The target is a DUF6968 domain-containing protein from Myxococcia, or possibly one domain of it. Its binding site spreads across strands, loops and a helical face, mixing nonpolar and charged side chains.

Target sequence: MKGAIASVEIFVAEAGTTEGQRRRLTLTVTAPDRADDGGGWMCRVALADLHRPTAVTGLDSVSALGAAIAQARAWLDALDAQGATLFRDRKGESRFQLE

Starting antibody Fv: VH: QVQLPESGPRLVKPSETLSLTCSVSGESINHIFIWWTWIRQHPGKGLEWIGNINLLGDTYYSPSLKTRLTISIDTSKNQFYLRLNSATAADTAVYYCARIHIGKTDDGNTYWTMDVWGQGTTVTVSS VL: DIVMTQSPLSLPVTPGEPASISCRSSQSLLNGYGLTKLDWYLQKPGQSPQLLIYLVSNRFSGVPDRFSGSGSGTYFTLKISRVEAEDVGVYYCMQNLHESDTFGQGTKVEIK

Predicted complex (target, then binder):
């Protein structure tokens, strides 16, 4: 994704799926920038195939970046709560956790 | 064949909550990679997007409606819902629900389309 | 929000002749993955909207090849090479670049 400062590929197995049917999701975060309204900072976070680029805000650039990571964690926690399993690789050899 | 009938009261009094149901038939809404959306059309005007929801309860709301808007989903009933608090005459419209399909291009990029629409239901906000 | 502006708002046509509708966005609709997030919908009289074209130029299943879309950046065009009576209705462009969607005002195509 253009403008991304961090990204990771995550392979998702829906509950009850067989080996080899893992769907790739790409998590991306863009550099924080001044919000369009001038009242703070904005960062965009996306999880391709599930969430389009979504604006989050903070009082400063560090807070906006932290808010973007928190949003990504909430999205991944929702997948886990629904019963999906997250992997670092398509073969499912390593579990993924956003720390 | 997927169908998305909308239902709910056709007349809503000012200051009350506008509540609509979209009943999905012909497929389960229990799919992670499908979103569901509400759109409205004011008398003699164009289309206005209201908001989206998925089975996980993730939502996106139109900024102009966000403070009054709740969209929710009940997978056991195969339904999703629209609630718009503090209704005014400006909320008089035909309300549609639709399915957002997430597709992929040949090179693996993702796109989103509103590929199935309900028939629409007219809601009048009037004293 | 991204503002979508259509022109013309009313388009009387003669069957068999071409028609063209333009759509402008207040910012580029090119996303970070190289896709331009602009779709076209048609609402025929008395009907719900239906998807016509996605990603600028791709016809949805069942859409006749007399419909074509083009454009890039902030300016887009929908063309009907030979208008038929069944093509009357209101045409909407729509952007879905970020988390909020917006439609153009609509272009009403009707027979002269």
């Amino acid at each position: 994704m253009k403008g991304a400062i961090a990204s990771v590929e995550i392979f998702v197995a829906e509950a009850g799926t067989t080996e080899g049917q893992r769907r790739r999701l790409t998590l991306t975060v863009t550099a924080p920038d001044r919000a369009d309204d001038g009242g703070g900072w904005m960062c965009r976070v996306a999880l391709a195939d599930l969430h389009r680029p979504t604006a989050v805000t903070g009082l400063d650039s560090v807070s906006a970046l932290g808010a973007a990571i928190a949003q990504a964690r909430a999205w991944l926690d929702a997948l886990d709560a629904q019963g999906a399993t997250l992997f670092r690789d398509r073969k499912g050899e390593s579990r993924f956790q956003l720390e | 064949q997927v169908q998305l009938p909308e239902s709910g009261p056709r007349l809503v009094k000012p200051s009350e909550t506008l509540s609509l149901t979209c009943s999905v038939s012909g497929e389960s809404i229990n799919h992670i990679f499908i979103w569901w959306t509400w759109i409205r059309q004011h008398p003699g005007k164009g289309l206005e997007w209201i908001g989206n929801i998925n089975l996980l309860g993730d939502t996106y709301y139109s900024p102009s409606l966000k403070t009054r808007l709740t969209i929710s989903i009940d997978t056991s009933k195969n339904q999703f819902y629209l609630r718009l608090n503090s209704a005014t005459a400006a909320d008089t419209a035909v309300y549609y629900c639709a399915r957002i399909h997430i597709g992929k291009t040949d090179d693996g990029n993702t796109y989103w389309t509103m590929d199935v629409w309900g028939q629409g239901t007219t809601v009048t906000v009037s004293s | 929000d991204i503002v979508m502006t259509q022109s013309p708002l009313s388009l009387p046509v003669t069957p068999g002749e071409p028609a063209s509708i333009s759509c402008r966005s207040s910012q580029s609709l090119l996303n970070g993955y190289g896709l331009t997030k602009l779709d076209w919908y048609l609402q025929k009289p008395g009907q719900s909207p239906q998807l016509l074209i996605y990603l600028v130029s791709n016809r949805f299943s069942g859409v006749p090849d007399r419909f074509s879309g083009s454009g890039s950046g902030t300016y887009f065009t929908l063309k009907i090479s030979r208008v038929e009576a069944e093509d009357v209705g209101v045409y909407y462009c729509m952007q879905n670049l970020h988390e909020s969607d917006t439609f153009g005002q609509g272009t009403k195509v009707e027979i002269k």

Numbering is sequential along each chain. Binder residues are marked VH or VL, and unmarked residues belong to the target. Every structure and binding verdict here came from computation, not experiment.

## Round 1: VH Ile102

VH Ile102, which rested against Asp49 from CDR-H3, was mutated to Tyr. Under this mutation, predicted affinity fell sharply. The tyrosine still touched Asp49, but VH Phe33 lost its contact with that residue and VH Lys104 its salt bridge. The larger ring probably displaced its neighbors.

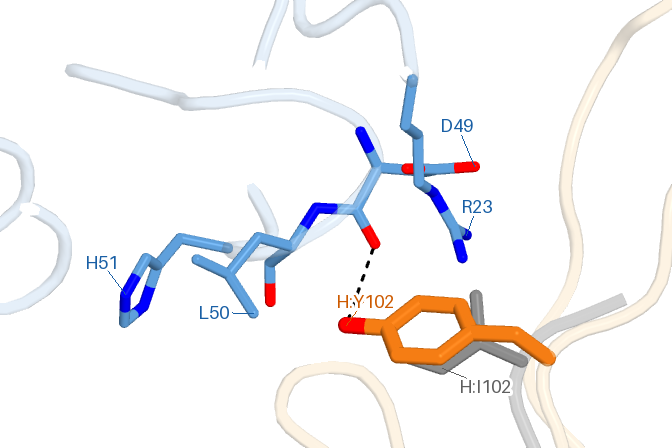
VH Ile102 to Tyr near Arg23, Asp49, Leu50 and His51, with the old side chain gray, the new orange and the target blue. Each close-up shows one of several predicted models, with close polar atoms joined by dashes; the description keeps to bonds found in a majority of the models.

## Round 2: VH Phe33

VH Phe33 in CDR-H1, nestled among Glu14, Arg23, Leu25, Asp49 and Leu50, became Ile. The prediction: a much worse binder. No reliable pose emerged, perhaps because a smaller, branched side chain could not span the ring's patch.

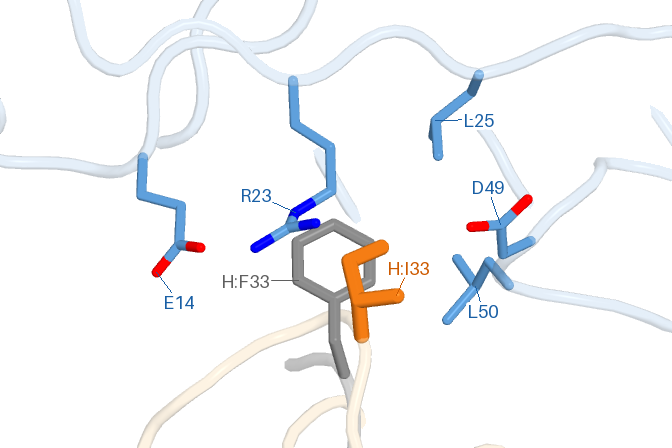
VH Phe33 to Ile, with Glu14, Arg23, Leu25, Asp49 and Leu50.

## Round 3: VH Leu56

VH Leu56 in CDR-H2 lay against the helical residues Ala78, Leu79 and Gln82 and was mutated to Tyr. The modelled effect was strongly unfavorable. The binder's placement became uncertain; a long, polar-tipped ring may fit this helix poorly.

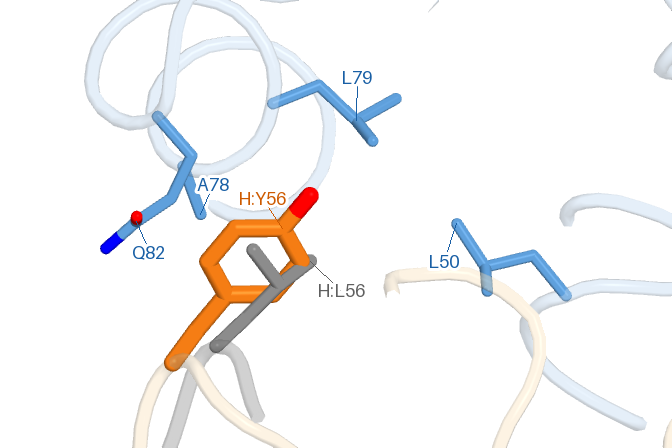
VH Leu56 to Tyr, with Leu50, Ala78, Leu79 and Gln82.

## Round 4: VH Phe33, Lys104 and Thr110

VH Phe33 to Asn removed the ring beside Leu25 and Leu50, while VH Lys104 to Arg and VH Thr110 to His changed two polar partners of Asp49. Together they left expected affinity far lower. No dependable pose resulted. Losing the ring was a plausible cause, given round 2, but was not isolated.

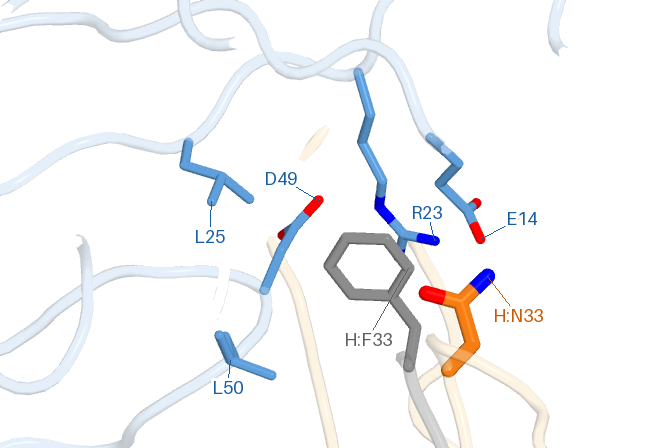
VH Phe33 to Asn, overlaid on the earlier pose near Glu14, Arg23, Leu25 and Leu50.

## Round 5: VH Ile32 and Tyr60, VL Leu97

VH Ile32, touching Glu14, Leu79 and Gln82, became Leu; VH Tyr60, hydrogen-bonded to His51 and Thr54, became Asn; and VL Leu97, grazing Pro53, became Tyr. Predicted engagement was greatly reduced relative to the current lead, still the starting design. VH Leu32 missed Gln82, VH Asn60 only brushed Thr54, and VL Tyr97 stayed peripheral. Their effects could not be separated.

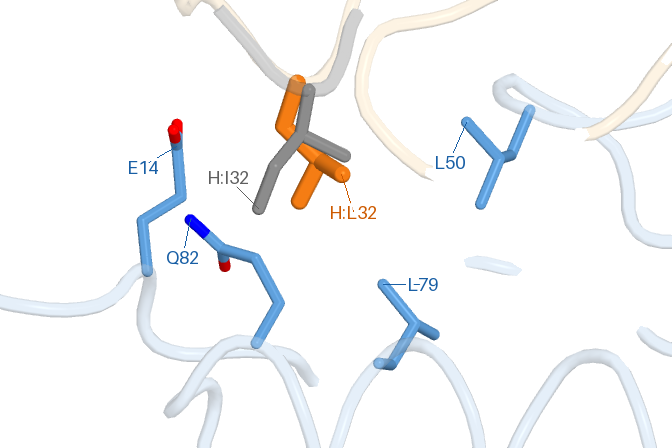
VH Ile32 to Leu, with Glu14, Leu50, Leu79 and Gln82.

## Round 6: VH Tyr60, VL Tyr33

VH Tyr60 to Val removed the ring beside His51 and Thr54, and VL Tyr33 to Thr removed one that touched Met1 and hydrogen-bonded to Thr28. The pair yielded a tighter predicted binder, which became the current lead. Neither new residue held a steady contact, although VH Trp35 gained packing against Leu50. The contacts do not readily explain the improvement.

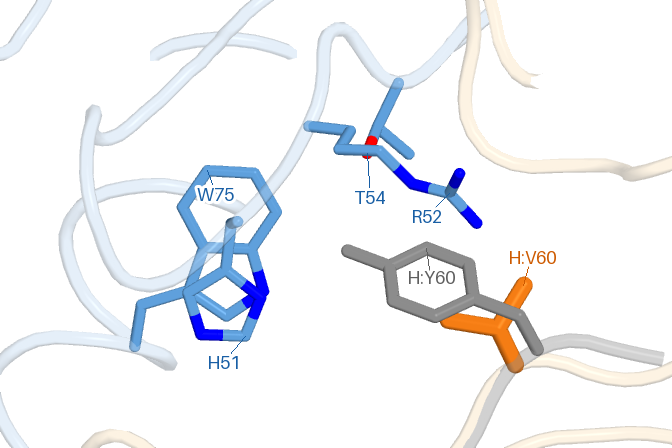
VH Tyr60 to Val, with His51, Arg52, Thr54 and Trp75.

## Round 7: VL Gly32

VL Gly32 in CDR-L1, which shared a backbone hydrogen bond with Lys2, became Phe. Computed affinity held about steady, and the mutation was not kept. The ring lay on Met1 and Thr30, possibly offsetting the lost bond.

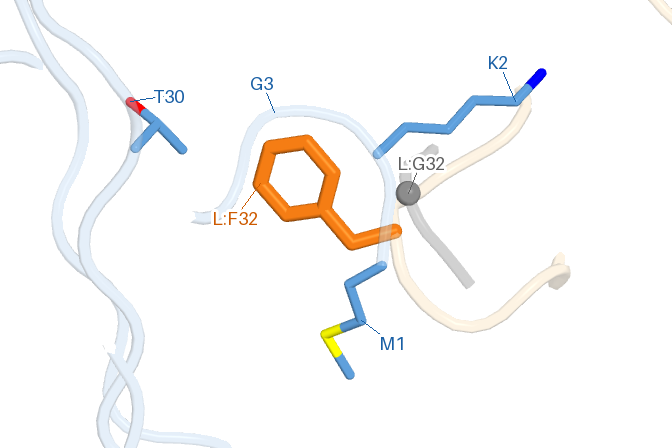
VL Gly32 to Phe, with Met1, Lys2, Gly3 and Thr30.

## Round 8: VH Phe33 and Leu56

VH Phe33, then touching Glu14, Arg23 and Leu25, became Asn, and VH Leu56, on the helix, became Ile. The result was a far worse predicted binder. It had no trustworthy pose. Both positions had already proved sensitive, so either mutation could have spoiled the packing.

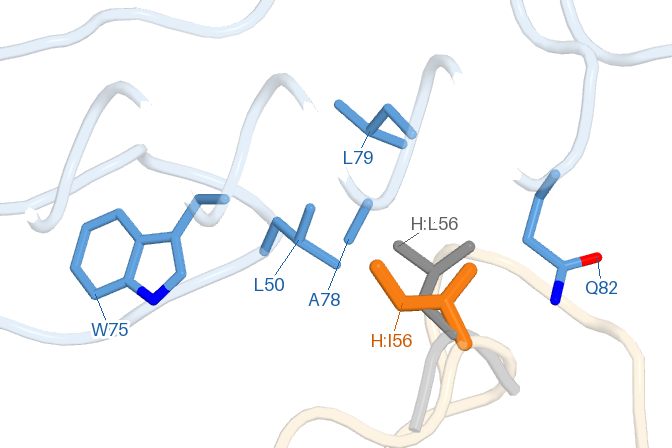
VH Leu56 to Ile, overlaid on the earlier pose near Trp75, Ala78, Leu79 and Gln82.

## Round 9: VH Thr110, VL Gly32

VH Thr110 to Tyr and VL Gly32 to Trp replaced hydrogen-bond partners of Asp49 and Lys2, respectively. The combination was modelled as unfavorable. The tryptophan reached Met1, Ala46 and Pro53, but the tyrosine met Asp49 without a hydrogen bond, and VH Lys104 lost its salt bridge. Weaker polar pairing may have outweighed the added packing.

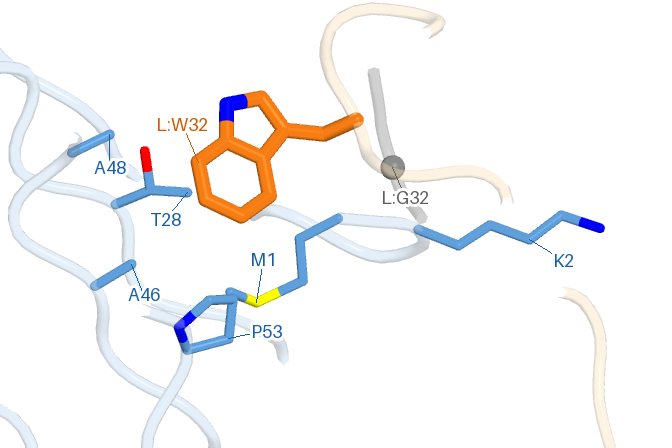
VL Gly32 to Trp, with Met1, Lys2, Ala46 and Pro53.

## Round 10: VH Ile32 and Asn52

VH Ile32, against Glu14 and Leu79, became Phe, while VH Asn52, just reaching Arg52, became Asp. This appeared to leave predicted affinity much lower. Without a reliable pose, crowding by the ring and a poorly accommodated charge both remained guesses.

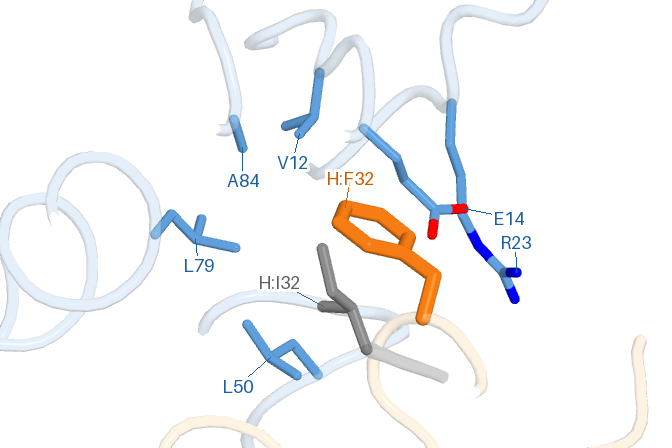
VH Ile32 to Phe, overlaid on the earlier pose near Glu14, Leu50 and Leu79.

## Round 11: VL Asn96

VL Asn96 in CDR-L3, whose backbone hydrogen-bonded to Arg52, became Ser. Modelled engagement was comparable to that of the current lead, which stayed. Serine only skimmed Arg52, suggesting that this bond contributed little.

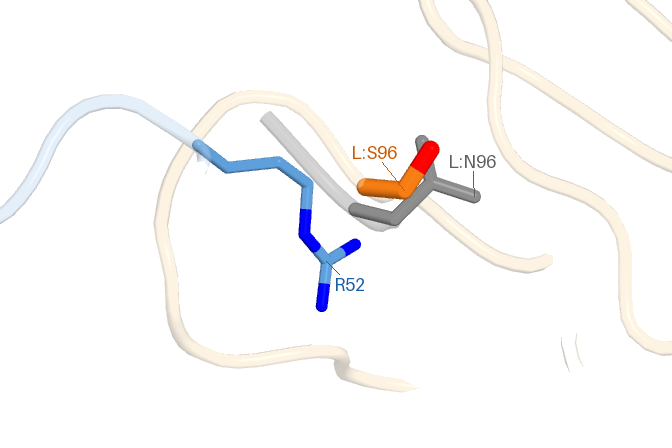
VL Asn96 to Ser, with Arg52.

## Round 12: VH Asp58

VH Asp58 in CDR-H2, packed against and hydrogen-bonded to His51, became Lys. The mutation yielded a far looser predicted binder. The pose shifted, the lysine scarcely reached Thr54, and VH Trp35 lost its packing with Leu50 and His51. A long, positive side chain probably did not suit the space beside His51.

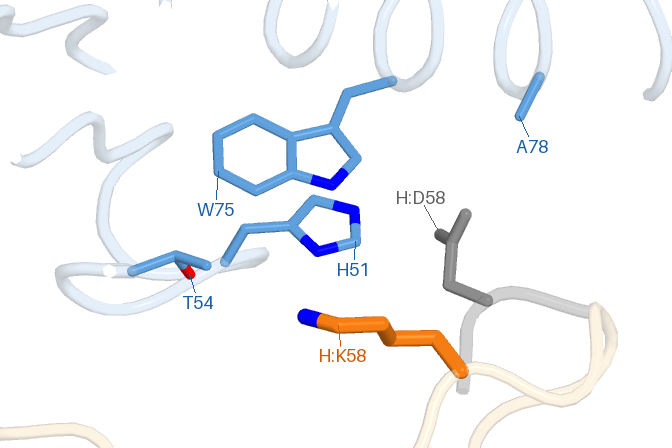
VH Asp58 to Lys, with His51, Thr54, Trp75 and Ala78.

## Round 13: VH Thr110

VH Thr110 in CDR-H3, which touched and hydrogen-bonded to Asp49, became Asn. Under this mutation, predicted affinity rose, giving a new lead. The asparagine stayed against Asp49 and hydrogen-bonded to Arg23 and the backbones of Arg24 and Ala48. Its amide, both donor and acceptor, likely bridged these segments better than a hydroxyl. Elsewhere, VH Asn30 gained a hydrogen bond to Gln82, while VH Asp58 lost its bond to His51.

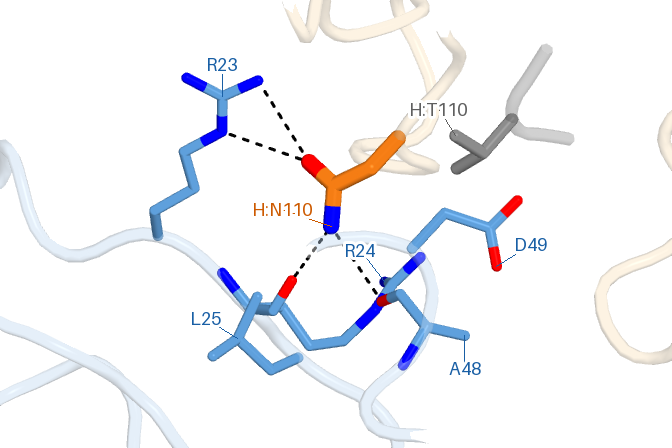
VH Thr110 to Asn, with Arg23, Arg24, Ala48 and Asp49.

## Round 14: VH Leu55 and Asp58

VH Leu55, against Gln82, became Phe, and VH Asp58, against His51, became Leu. The computed verdict: a much worse binder. The new side chains met Ala78 and Trp75, respectively, while VH Ile32, VH Phe33 and VH Leu56 each lost packing. Rearrangement along the helix may have unseated this cluster.

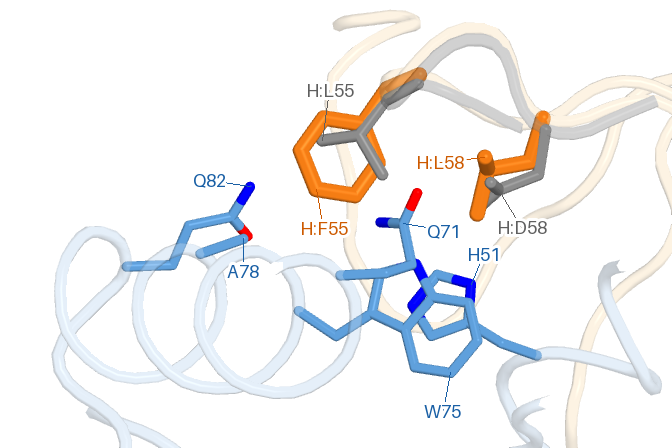
VH Asp58 to Leu and VH Leu55 to Phe near His51, Trp75, Ala78 and Gln82, with the old binder overlaid on the new pose.

## Round 15: VH Phe33 and Asn110

VH Phe33 to Asn removed the ring beside Leu25 and Leu50, and VH Asn110 to Gly removed the amide linking Arg23, Arg24 and Ala48. The predicted effect was strongly unfavorable. The pose moved, leaving VH Asn33 hydrogen-bonded to Arg23 and the VH Gly110 backbone to Asp49. These bonds were presumably poor substitutes.

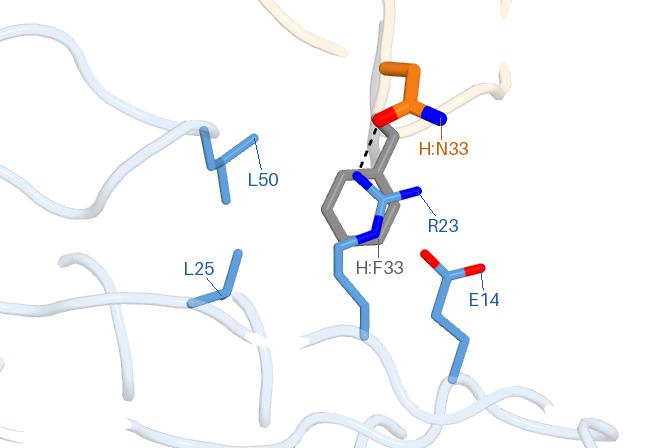
VH Phe33 to Asn, with Glu14, Arg23, Leu25 and Leu50.

## Round 16: VH Lys104

VH Lys104, by now lying against Arg23, became Trp. This left expected affinity lower. The indole covered Gln21, Arg22 and Arg23, but CDR-H1 lost contacts with Glu14, Leu25 and Gln82. The local gain apparently cost fit elsewhere.

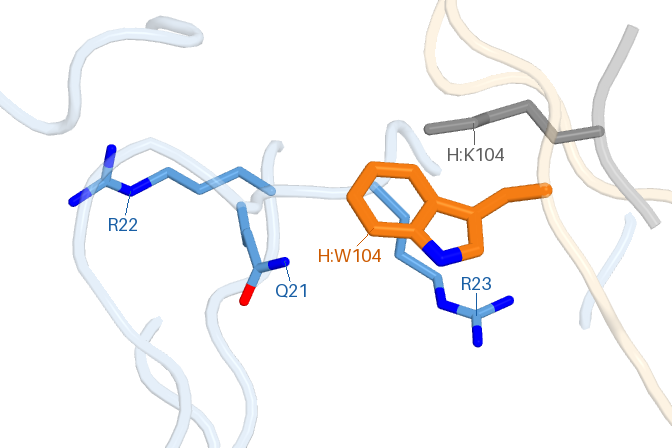
VH Lys104 to Trp, with Gln21, Arg22 and Arg23.

## Round 17: VH Ile102, Gly103 and Gly108

VH Ile102 to Val and VH Gly103 to Arg changed residues whose backbones hydrogen-bonded to Arg23; VH Gly108 to Ala changed one similarly bonded to Arg24. Modelled engagement was reduced relative to the current lead. The valine preserved its predecessor's contacts, but both glycine replacements lost their bonds. The loop may have relied on glycine's flexibility, though no mutation was tested alone.

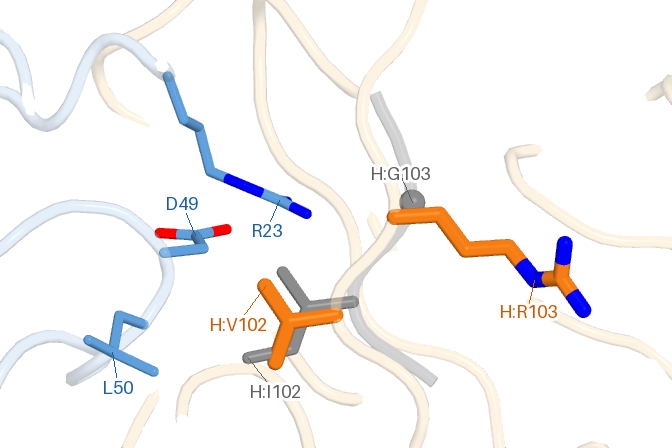
VH Ile102 to Val and VH Gly103 to Arg, with Arg23, Asp49 and Leu50.

## Round 18: VH Leu55, VL Gly32 and His98

VH Leu55, on Gln82, became Ile; VL Gly32, now grazing Met1, became Leu; and VL His98, against Arg44 and Pro53, became Leu. Together they yielded a tighter predicted binder and were kept. VL Leu32 covered Met1, Gly3 and Thr28, while the other two preserved existing contacts. VH Leu56 regained Leu79, VH Asp58 its His51 bond, and VL Glu99 its Arg44 salt bridge. Better overall seating seemed likely, with no single mutation earning the credit.

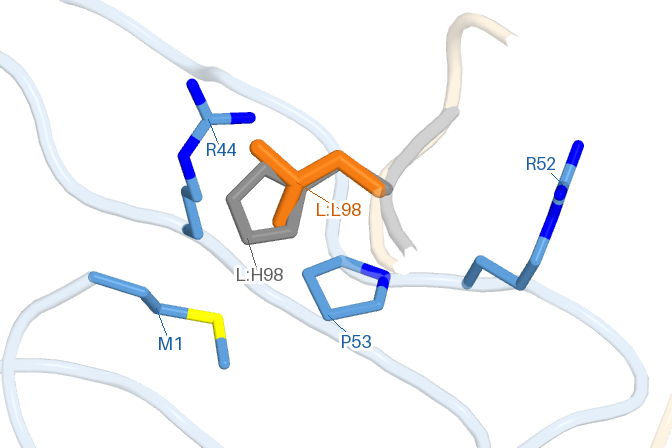
VL His98 to Leu, with Met1, Arg44, Arg52 and Pro53.

## The resulting design

Round 18 gave the best design, predicted to bind far better than the start. It carried Leu55 to Ile, Tyr60 to Val and Thr110 to Asn in VH, and Gly32 to Leu, Tyr33 to Thr and His98 to Leu in VL.

Final sequence: VH: QVQLPESGPRLVKPSETLSLTCSVSGESINHIFIWWTWIRQHPGKGLEWIGNINILGDTVYSPSLKTRLTISIDTSKNQFYLRLNSATAADTAVYYCARIHIGKTDDGNNYWTMDVWGQGTTVTVSS VL: DIVMTQSPLSLPVTPGEPASISCRSSQSLLNLTGLTKLDWYLQKPGQSPQLLIYLVSNRFSGVPDRFSGSGSGTYFTLKISRVEAEDVGVYYCMQNLLESDTFGQGTKVEIK

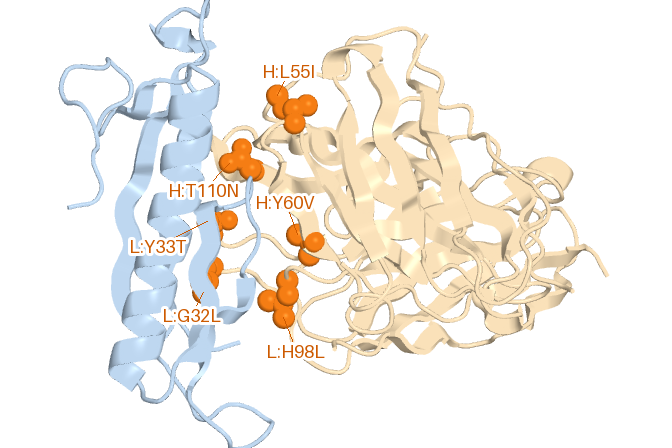
The final complex, with the target pale blue, the binder pale orange and the mutated side chains as orange spheres.

## What this target wants

The predictions favored a nonpolar cluster, with Phe at VH 33 against Leu25 and Leu50, and aliphatic side chains at VH 32, 55 and 56 along the helix. Around it they favored polar partners: Asn at VH 110 bridging Arg23, Arg24 and Ala48, and Asp at VH 58 joining VH Trp35 beside His51. In the final model, VL Lys37, VL Glu99 and VL Asp101 formed salt bridges with Asp49, Arg44 and Arg52, though none was varied. Leucines at VL 32 and 98 and smaller residues at VH 60 and VL 33 were favored within combinations.

The predictions argued against replacing VH Phe33, reversing the charge at VH 58, or placing large aromatics at VH 56, 102 or 104, and less certainly against replacing the CDR-H3 glycines. Extra contact at one position tended not to pay when it disturbed the surrounding fit.